# Side-chain preferences of an antibody Fv against arsenate reductase

The target was arsenate reductase from Actinomycetota.

Target sequence: MDYVAVNYRKEPPDEATLRDILGKLEDEPTALVRRDALFKKLELTDADVSTVDQIVETILANKMIMQRPVVVVGDTAIIGRPKERIRELLGG

Starting Fv, numbered sequentially along each chain: VH: QVQLVQSGAEVKKPGASVKVSCKAFGYTFTSYVMHWVRQAPGQGLEWVGWILVGLNKTNYAQKFQGRVTMTRDTSISTAYMELSRLRSDDTAVYYCARLDLGQDIEDPEDYWGQGTMVTVSS VL: DIQMTQSPSSVSASVGDRVTIACRASQSVSSELNWYQQRPGKAPQLLIYAASNLQSGVPSRFSGSGSGTDFTLTINSLQPEDFATYYCQQHKQIPITFGGGTKLEIK

Predicted structure:
């Protein structure tokens, strides 16, 4: 079963790829931004990442803030947390 | 290949300002945080602050608030740190560094400039 | 601010020795602790990340352990290139803070 997991460790996703993911995402767009210690250290707030444009700008500015894993199948994308979501998407 | 190249050594009098540059090569400059860390002669490392290059957002250690300004010019992939109202205890090597810091990091990347010596003497 | 206390401040040791360096945080940093190596006249280099993971290219004679407030860097069977200064660094919160350093000198 084919899915897209872009290797963000070495290169950030480009804007076009990121917008494509966001357009397919079943989760709320803002969920693509992690709400962990990095979010706090960067002094971000929910208001800073409420629109698609803000989400894109934030992730492009620091790839480590992007939620992982992201699984894309056809016209659908999900954040693969918990793992059962991935199985449901791939199995059907 | 990632490289950070800093401007040359500076000698300043107390009360002056200094601006250190850090030119980035080999990566997308706007996609990372740039840190500034200093080291006084014979002393340990001290974090000065960071700039989130892509958002032009900064954070400074409290002891430098009001004296430090971190900026960048994305057209030439260069970060700057300016420290004003210099004192003799600001004498240090100033490093820029691209550090992957966070929880759940795999294969973090760690790149430092060569350092810029700033000497403040009367 | 989270204060990082390293001990000892210096160690004199011989090639082949085992050395242990301690780092204590004034409050929990979970596992958001790095160890850096700095050779004379050079910038620091990342050695250990997330308390216990070796950076790529770091020899297995280096190891890190601990979580929370108490951390240890261990160097087994010292080599000539290991004589340097070592720093712990927390990044749980800003300001990012370093330990005072441990200078490892040849005996």

All structures and outcomes were computed predictions, and none was measured in a laboratory.

1. Heavy N59Y caused a large predicted loss. The asparagine, in CDR-H2, had hydrogen-bonded to target E43, whereas the tyrosine variant could not be placed reliably. The ring was probably too long to preserve that bond, and the starting design remained the baseline.

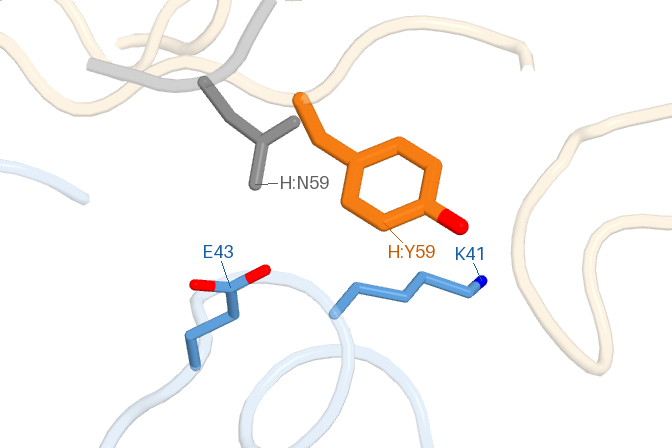
Heavy N59Y beside target K41 and E43, with the old side chain gray, the new one orange and target residues blue. Throughout, dashed lines are the polar contacts of just the one model drawn; the discussion ignores those that don't recur across predictions.

2. Heavy W50Y + heavy K57Q underperformed severely in silico. In the baseline, the tryptophan lay against target K41 and L42, and the lysine against target E43. No dependable binding geometry emerged for the variant. A smaller aromatic surface or the loss of positive charge near the glutamate could have been responsible.

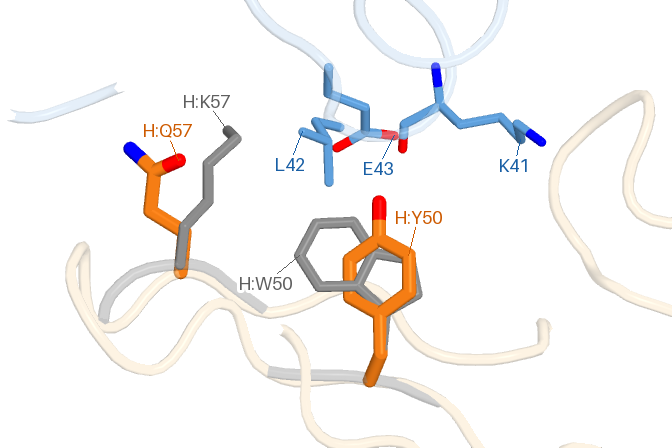
Heavy W50Y + heavy K57Q, overlaid on the earlier pose, with target K41, L42 and E43.

3. Heavy Y32H + heavy I105M gave a better predicted binder and became the baseline. In CDR-H1, histidine kept the backbone-to-backbone hydrogen bond with target A61 but lacked the tyrosine's contact with target K63. In CDR-H3, methionine rested against target M64, as isoleucine had. Heavy K57 also reached target L44, while heavy S31 left target P12. The flexible methionine may have fitted its hydrophobic neighbour better, but neither mutation was tested alone.

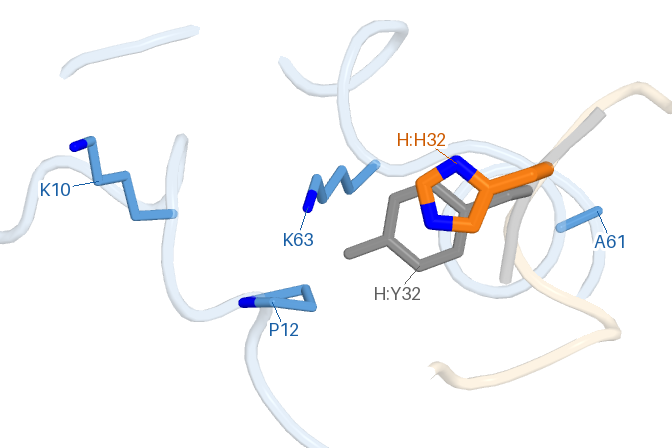
Heavy Y32H with target K10, P12, A61 and K63.

4. With heavy L55H, predicted affinity decreased sharply. This CDR-H2 leucine had covered target E57 and A61 on a helix, and its replacement left the complex uncertain. A polar ring presumably matched the alanine methyl and the glutamate's carbon chain poorly.

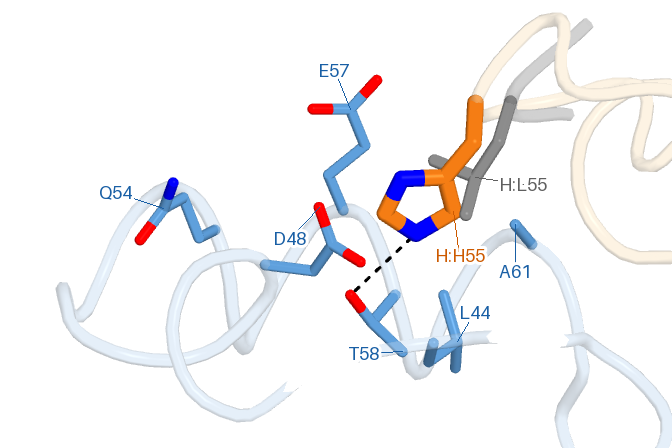
Heavy L55H among target L44, D48, Q54, E57, T58 and A61.

5. Heavy D100N outperformed the baseline in silico and was retained. Neither residue at this CDR-H3 position held a consistent target contact in this comparison. Elsewhere, heavy D104 exchanged its salt bridge to target R34 for contact with target M64, and backbone hydrogen bonds from heavy H32 to target A61 and heavy L101 to target K41 disappeared. These changes did not explain the gain.

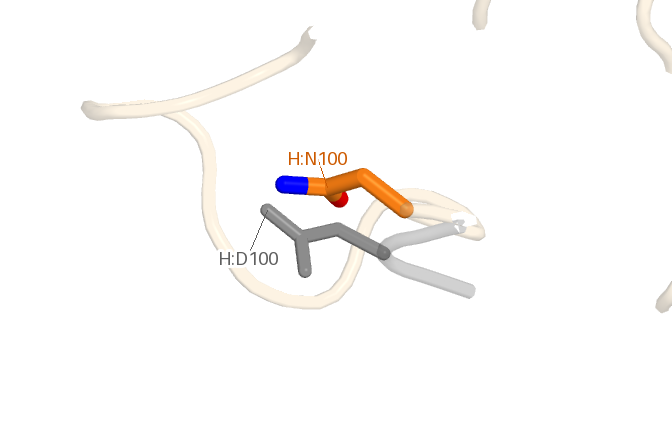
Heavy D100N, with no target residue near enough to draw.

6. Heavy D104V was expected to be a weaker binder. The aspartate had lain against target M64, while valine only grazed target R9. Heavy L101 gained contact with target L38 and recovered its bond to target K41, without offsetting the loss. An acidic residue may have suited the nearby target arginines better, although it formed no salt bridge in this baseline.

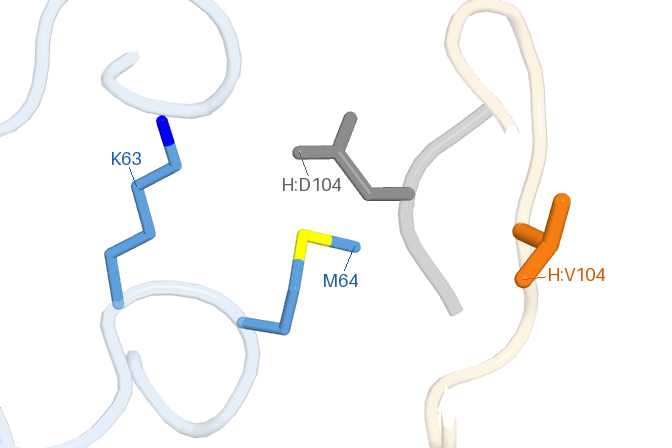
Heavy D104V near target K63 and M64.

7. Heavy K57N produced a much poorer predicted binder. The lysine had stretched along target loop residues E43 and L44 and hydrogen-bonded to the backbone of the former. The variant's placement was unreliable, and asparagine probably lacked the reach and charge that suited this loop.

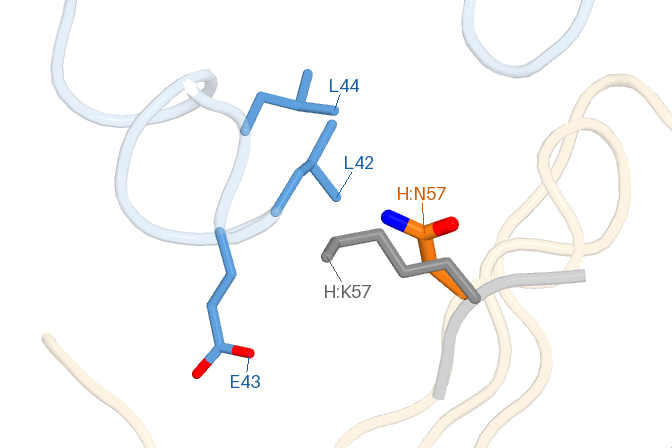
Heavy K57N, overlaid on the earlier pose, with target L42, E43 and L44.

8. Heavy L52D brought a steep predicted loss. Leucine had extended from CDR-H2 onto target L42 and A61, and with aspartate no convincing complex was obtained. Burying a carboxylate against two nonpolar side chains would be expected to strip away its water without supplying a polar partner.

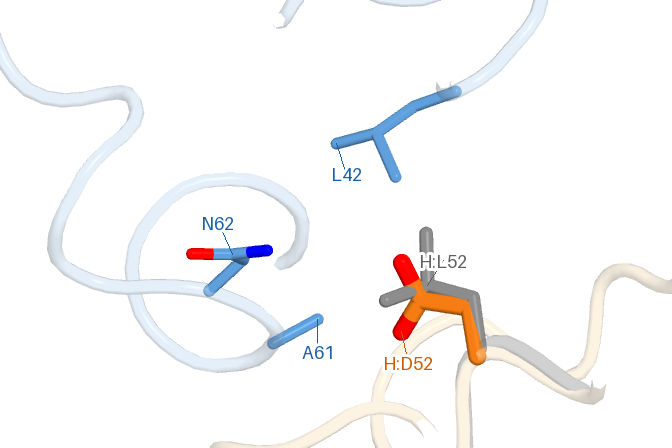
Heavy L52D, overlaid on the earlier pose, with target L42, A61 and N62.

9. Heavy G54V underperformed in silico by a wide margin. The CDR-H2 glycine had only brushed target E57 and A61, yet the valine variant had no well-defined position on the target. Valine may have crowded the helix or disfavoured a loop conformation accessible to glycine.

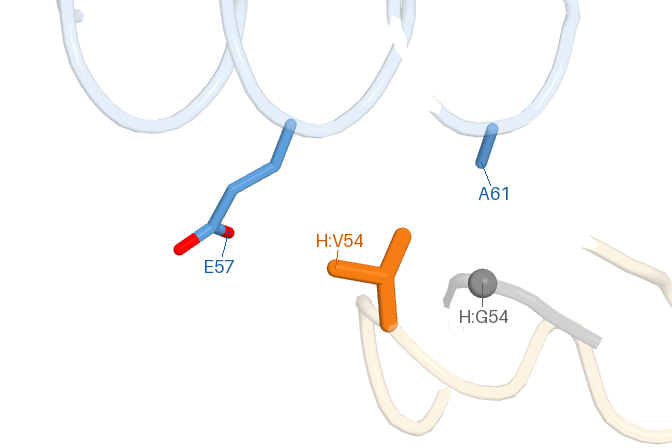
Heavy G54V beside target E57 and A61.

10. For heavy S31L, predicted affinity decreased. Serine's hydrogen bond to the backbone of target L60 gave way to nonpolar contact with that residue, and the Fv shifted. Heavy L52 left target A61, heavy L55 moved from target E57 and T58 to Q54, and heavy K57 formed a salt bridge with target D48. The new contacts apparently did not compensate for displacing the CDR-H2 leucines.

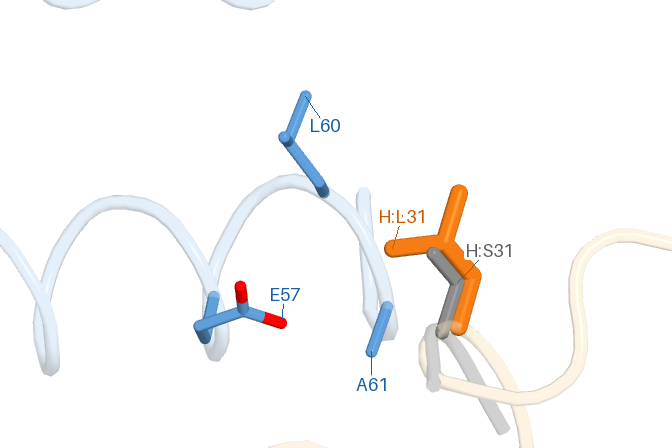
Heavy S31L with target E57, L60 and A61, the old binder overlaid on the new pose.

11. Heavy H32F was a poorer predicted binder. Both rings made only marginal contact with target A61, so the contacts offered no explanation. Histidine's smaller size or its ring nitrogens may have suited CDR-H1 better.

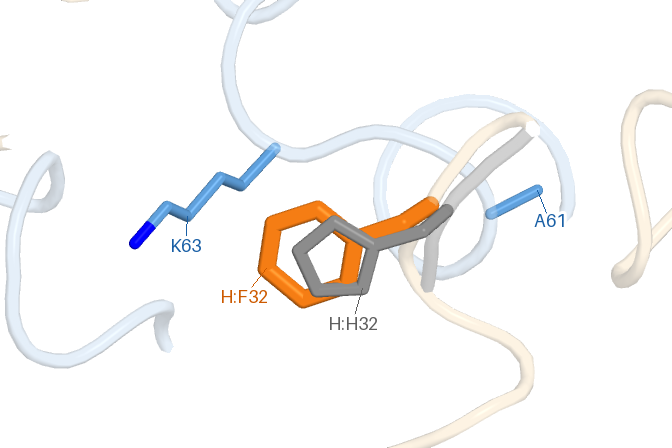
Heavy H32F beside target A61 and K63.

12. Heavy S31W + heavy L55W was expected to be a far weaker binder. The serine had bonded to the backbone of target L60, and the leucine had fitted against target E57, T58 and A61. The variant yielded no trustworthy arrangement. Either bulky indole, or both, could have obstructed the approach to this helix.

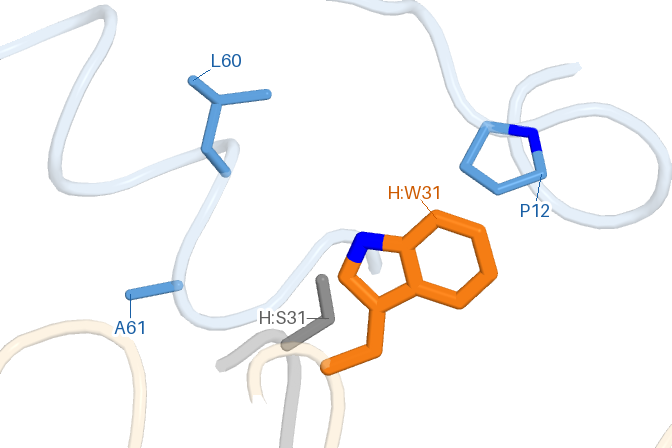
Heavy S31W, overlaid on the earlier pose, with target P12, L60 and A61.

13. With heavy G102S, predicted affinity increased, and the mutation was carried forward. Glycine had made no lasting contact, whereas serine lay against target M64. The backbone bonds from heavy H32 to target A61 and heavy L101 to target K41 returned. Heavy D104 left target M64 and regained its salt bridge with target R34, while heavy E106 lost contact with target R9. The small side chain may have steadied CDR-H3 as well as adding contact surface.

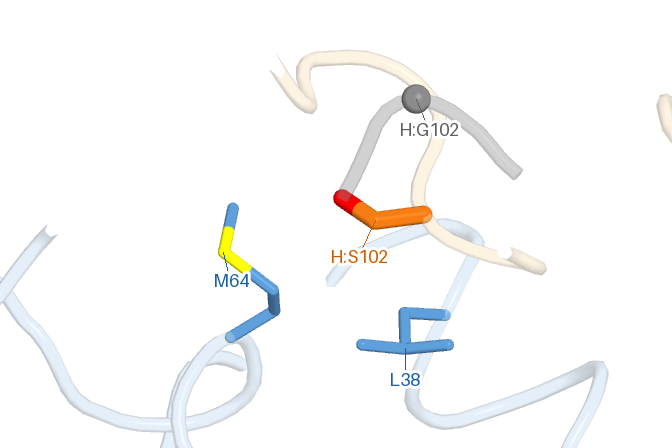
Heavy G102S with target L38 and M64, the old binder overlaid on the new pose.

14. Heavy L55V + light H91Q led to a large predicted loss. The shorter valine still met target E57 but no longer reached T58 or A61. In CDR-L3, glutamine preserved the backbone hydrogen bond to target K41. Light I94 moved from target K41 to E43, and heavy D104 gained a salt bridge with target R9. Reduced coverage of the helix was a plausible cause, although the two mutations were not separated.

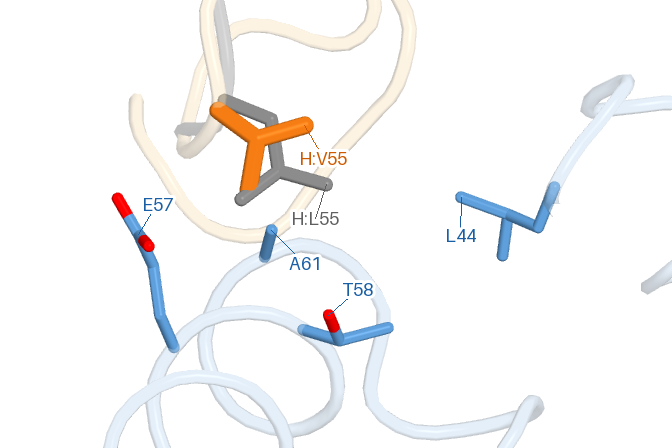
Heavy L55V with target L44, E57, T58 and A61.

15. Light E32D underperformed the baseline in silico. The CDR-L1 glutamate had formed a salt bridge with target K41, which aspartate, one methylene shorter, scarcely reached. Light H91 added a hydrogen bond to that lysine, but heavy M105 lost contact with target M64. Since the charge was unchanged, side-chain length appeared to matter.

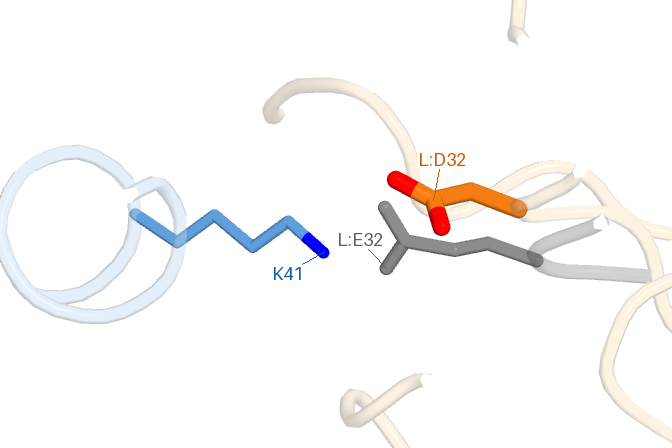
Light E32D beside target K41.

16. Heavy S102R + light E32D gave a far poorer predicted binder. Arginine kept serine's contact with target M64, bonded to its backbone, touched target L38 and formed a salt bridge with target D36, but it also approached the positively charged target R34. This time the light-chain aspartate retained the salt bridge to target K41. That lysine gained a hydrogen bond with light H91 and lost contact with light I94, while heavy L101 met target L38. Repulsion between the arginines may have outweighed the added contacts, compounding a light-chain mutation that was unfavourable alone.

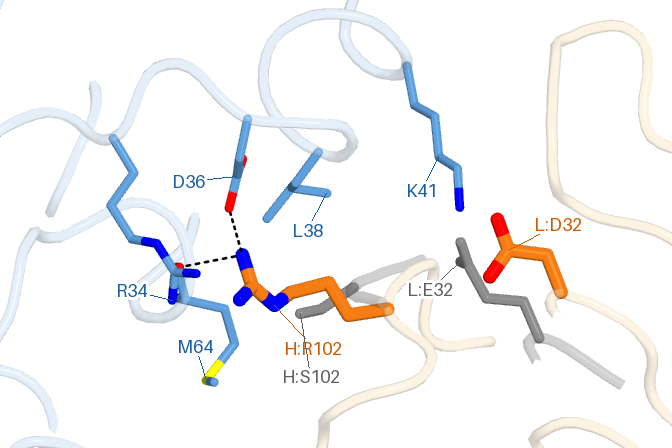
Heavy S102R + light E32D with target R34, D36, L38, K41 and M64.

The best design overall was variant 13, carrying heavy Y32H + D100N + G102S + I105M. It was a far better predicted binder than the starting Fv, and its interface was modelled with confidence.

Final sequence: VH: QVQLVQSGAEVKKPGASVKVSCKAFGYTFTSHVMHWVRQAPGQGLEWVGWILVGLNKTNYAQKFQGRVTMTRDTSISTAYMELSRLRSDDTAVYYCARLNLSQDMEDPEDYWGQGTMVTVSS VL: DIQMTQSPSSVSASVGDRVTIACRASQSVSSELNWYQQRPGKAPQLLIYAASNLQSGVPSRFSGSGSGTDFTLTINSLQPEDFATYYCQQHKQIPITFGGGTKLEIK

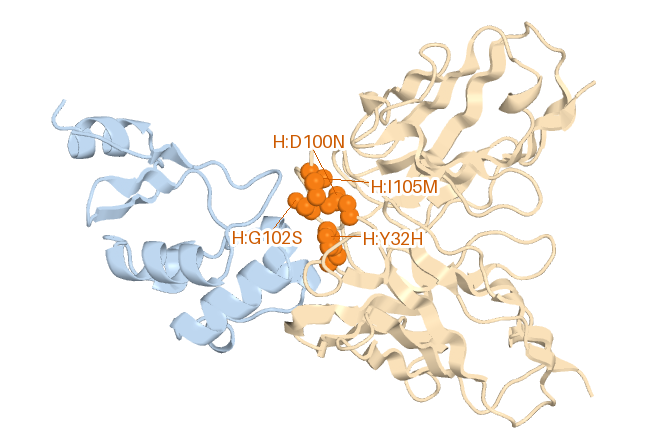
The final complex, with the target pale blue, the binder pale orange and side chains that differ from the start shown as orange spheres.

Taken together, the predictions favoured a closely fitted CDR-H2. Leucines at heavy 52 and 55 covered target L42, E57, T58 and A61, with glycine preferred at heavy 54 and heavy W50 also resting on target L42. Target E43 was best served by a long, positive lysine at heavy 57 and a compact amide at heavy 59. In CDR-H1, serine at heavy 31 and histidine at heavy 32 bonded to the backbone of target L60 and A61.

In CDR-H3, the predictions favoured neutral asparagine at heavy 100, a small serine at heavy 102 against target M64, and aspartate at heavy 104 facing target R34. Heavy M105 also met target M64, and heavy Q103 bonded to target D36 and L38, although neither contribution was isolated. Target K41 was best matched by a full-length glutamate at light 32, supported by light I94 and the backbones of light H91 and heavy L101. The changes to avoid were polar replacements for the CDR-H2 leucines, added bulk at heavy 31, 54 or 59, shorter side chains at heavy 57 or light 32 and, more tentatively, positive charge near target R34.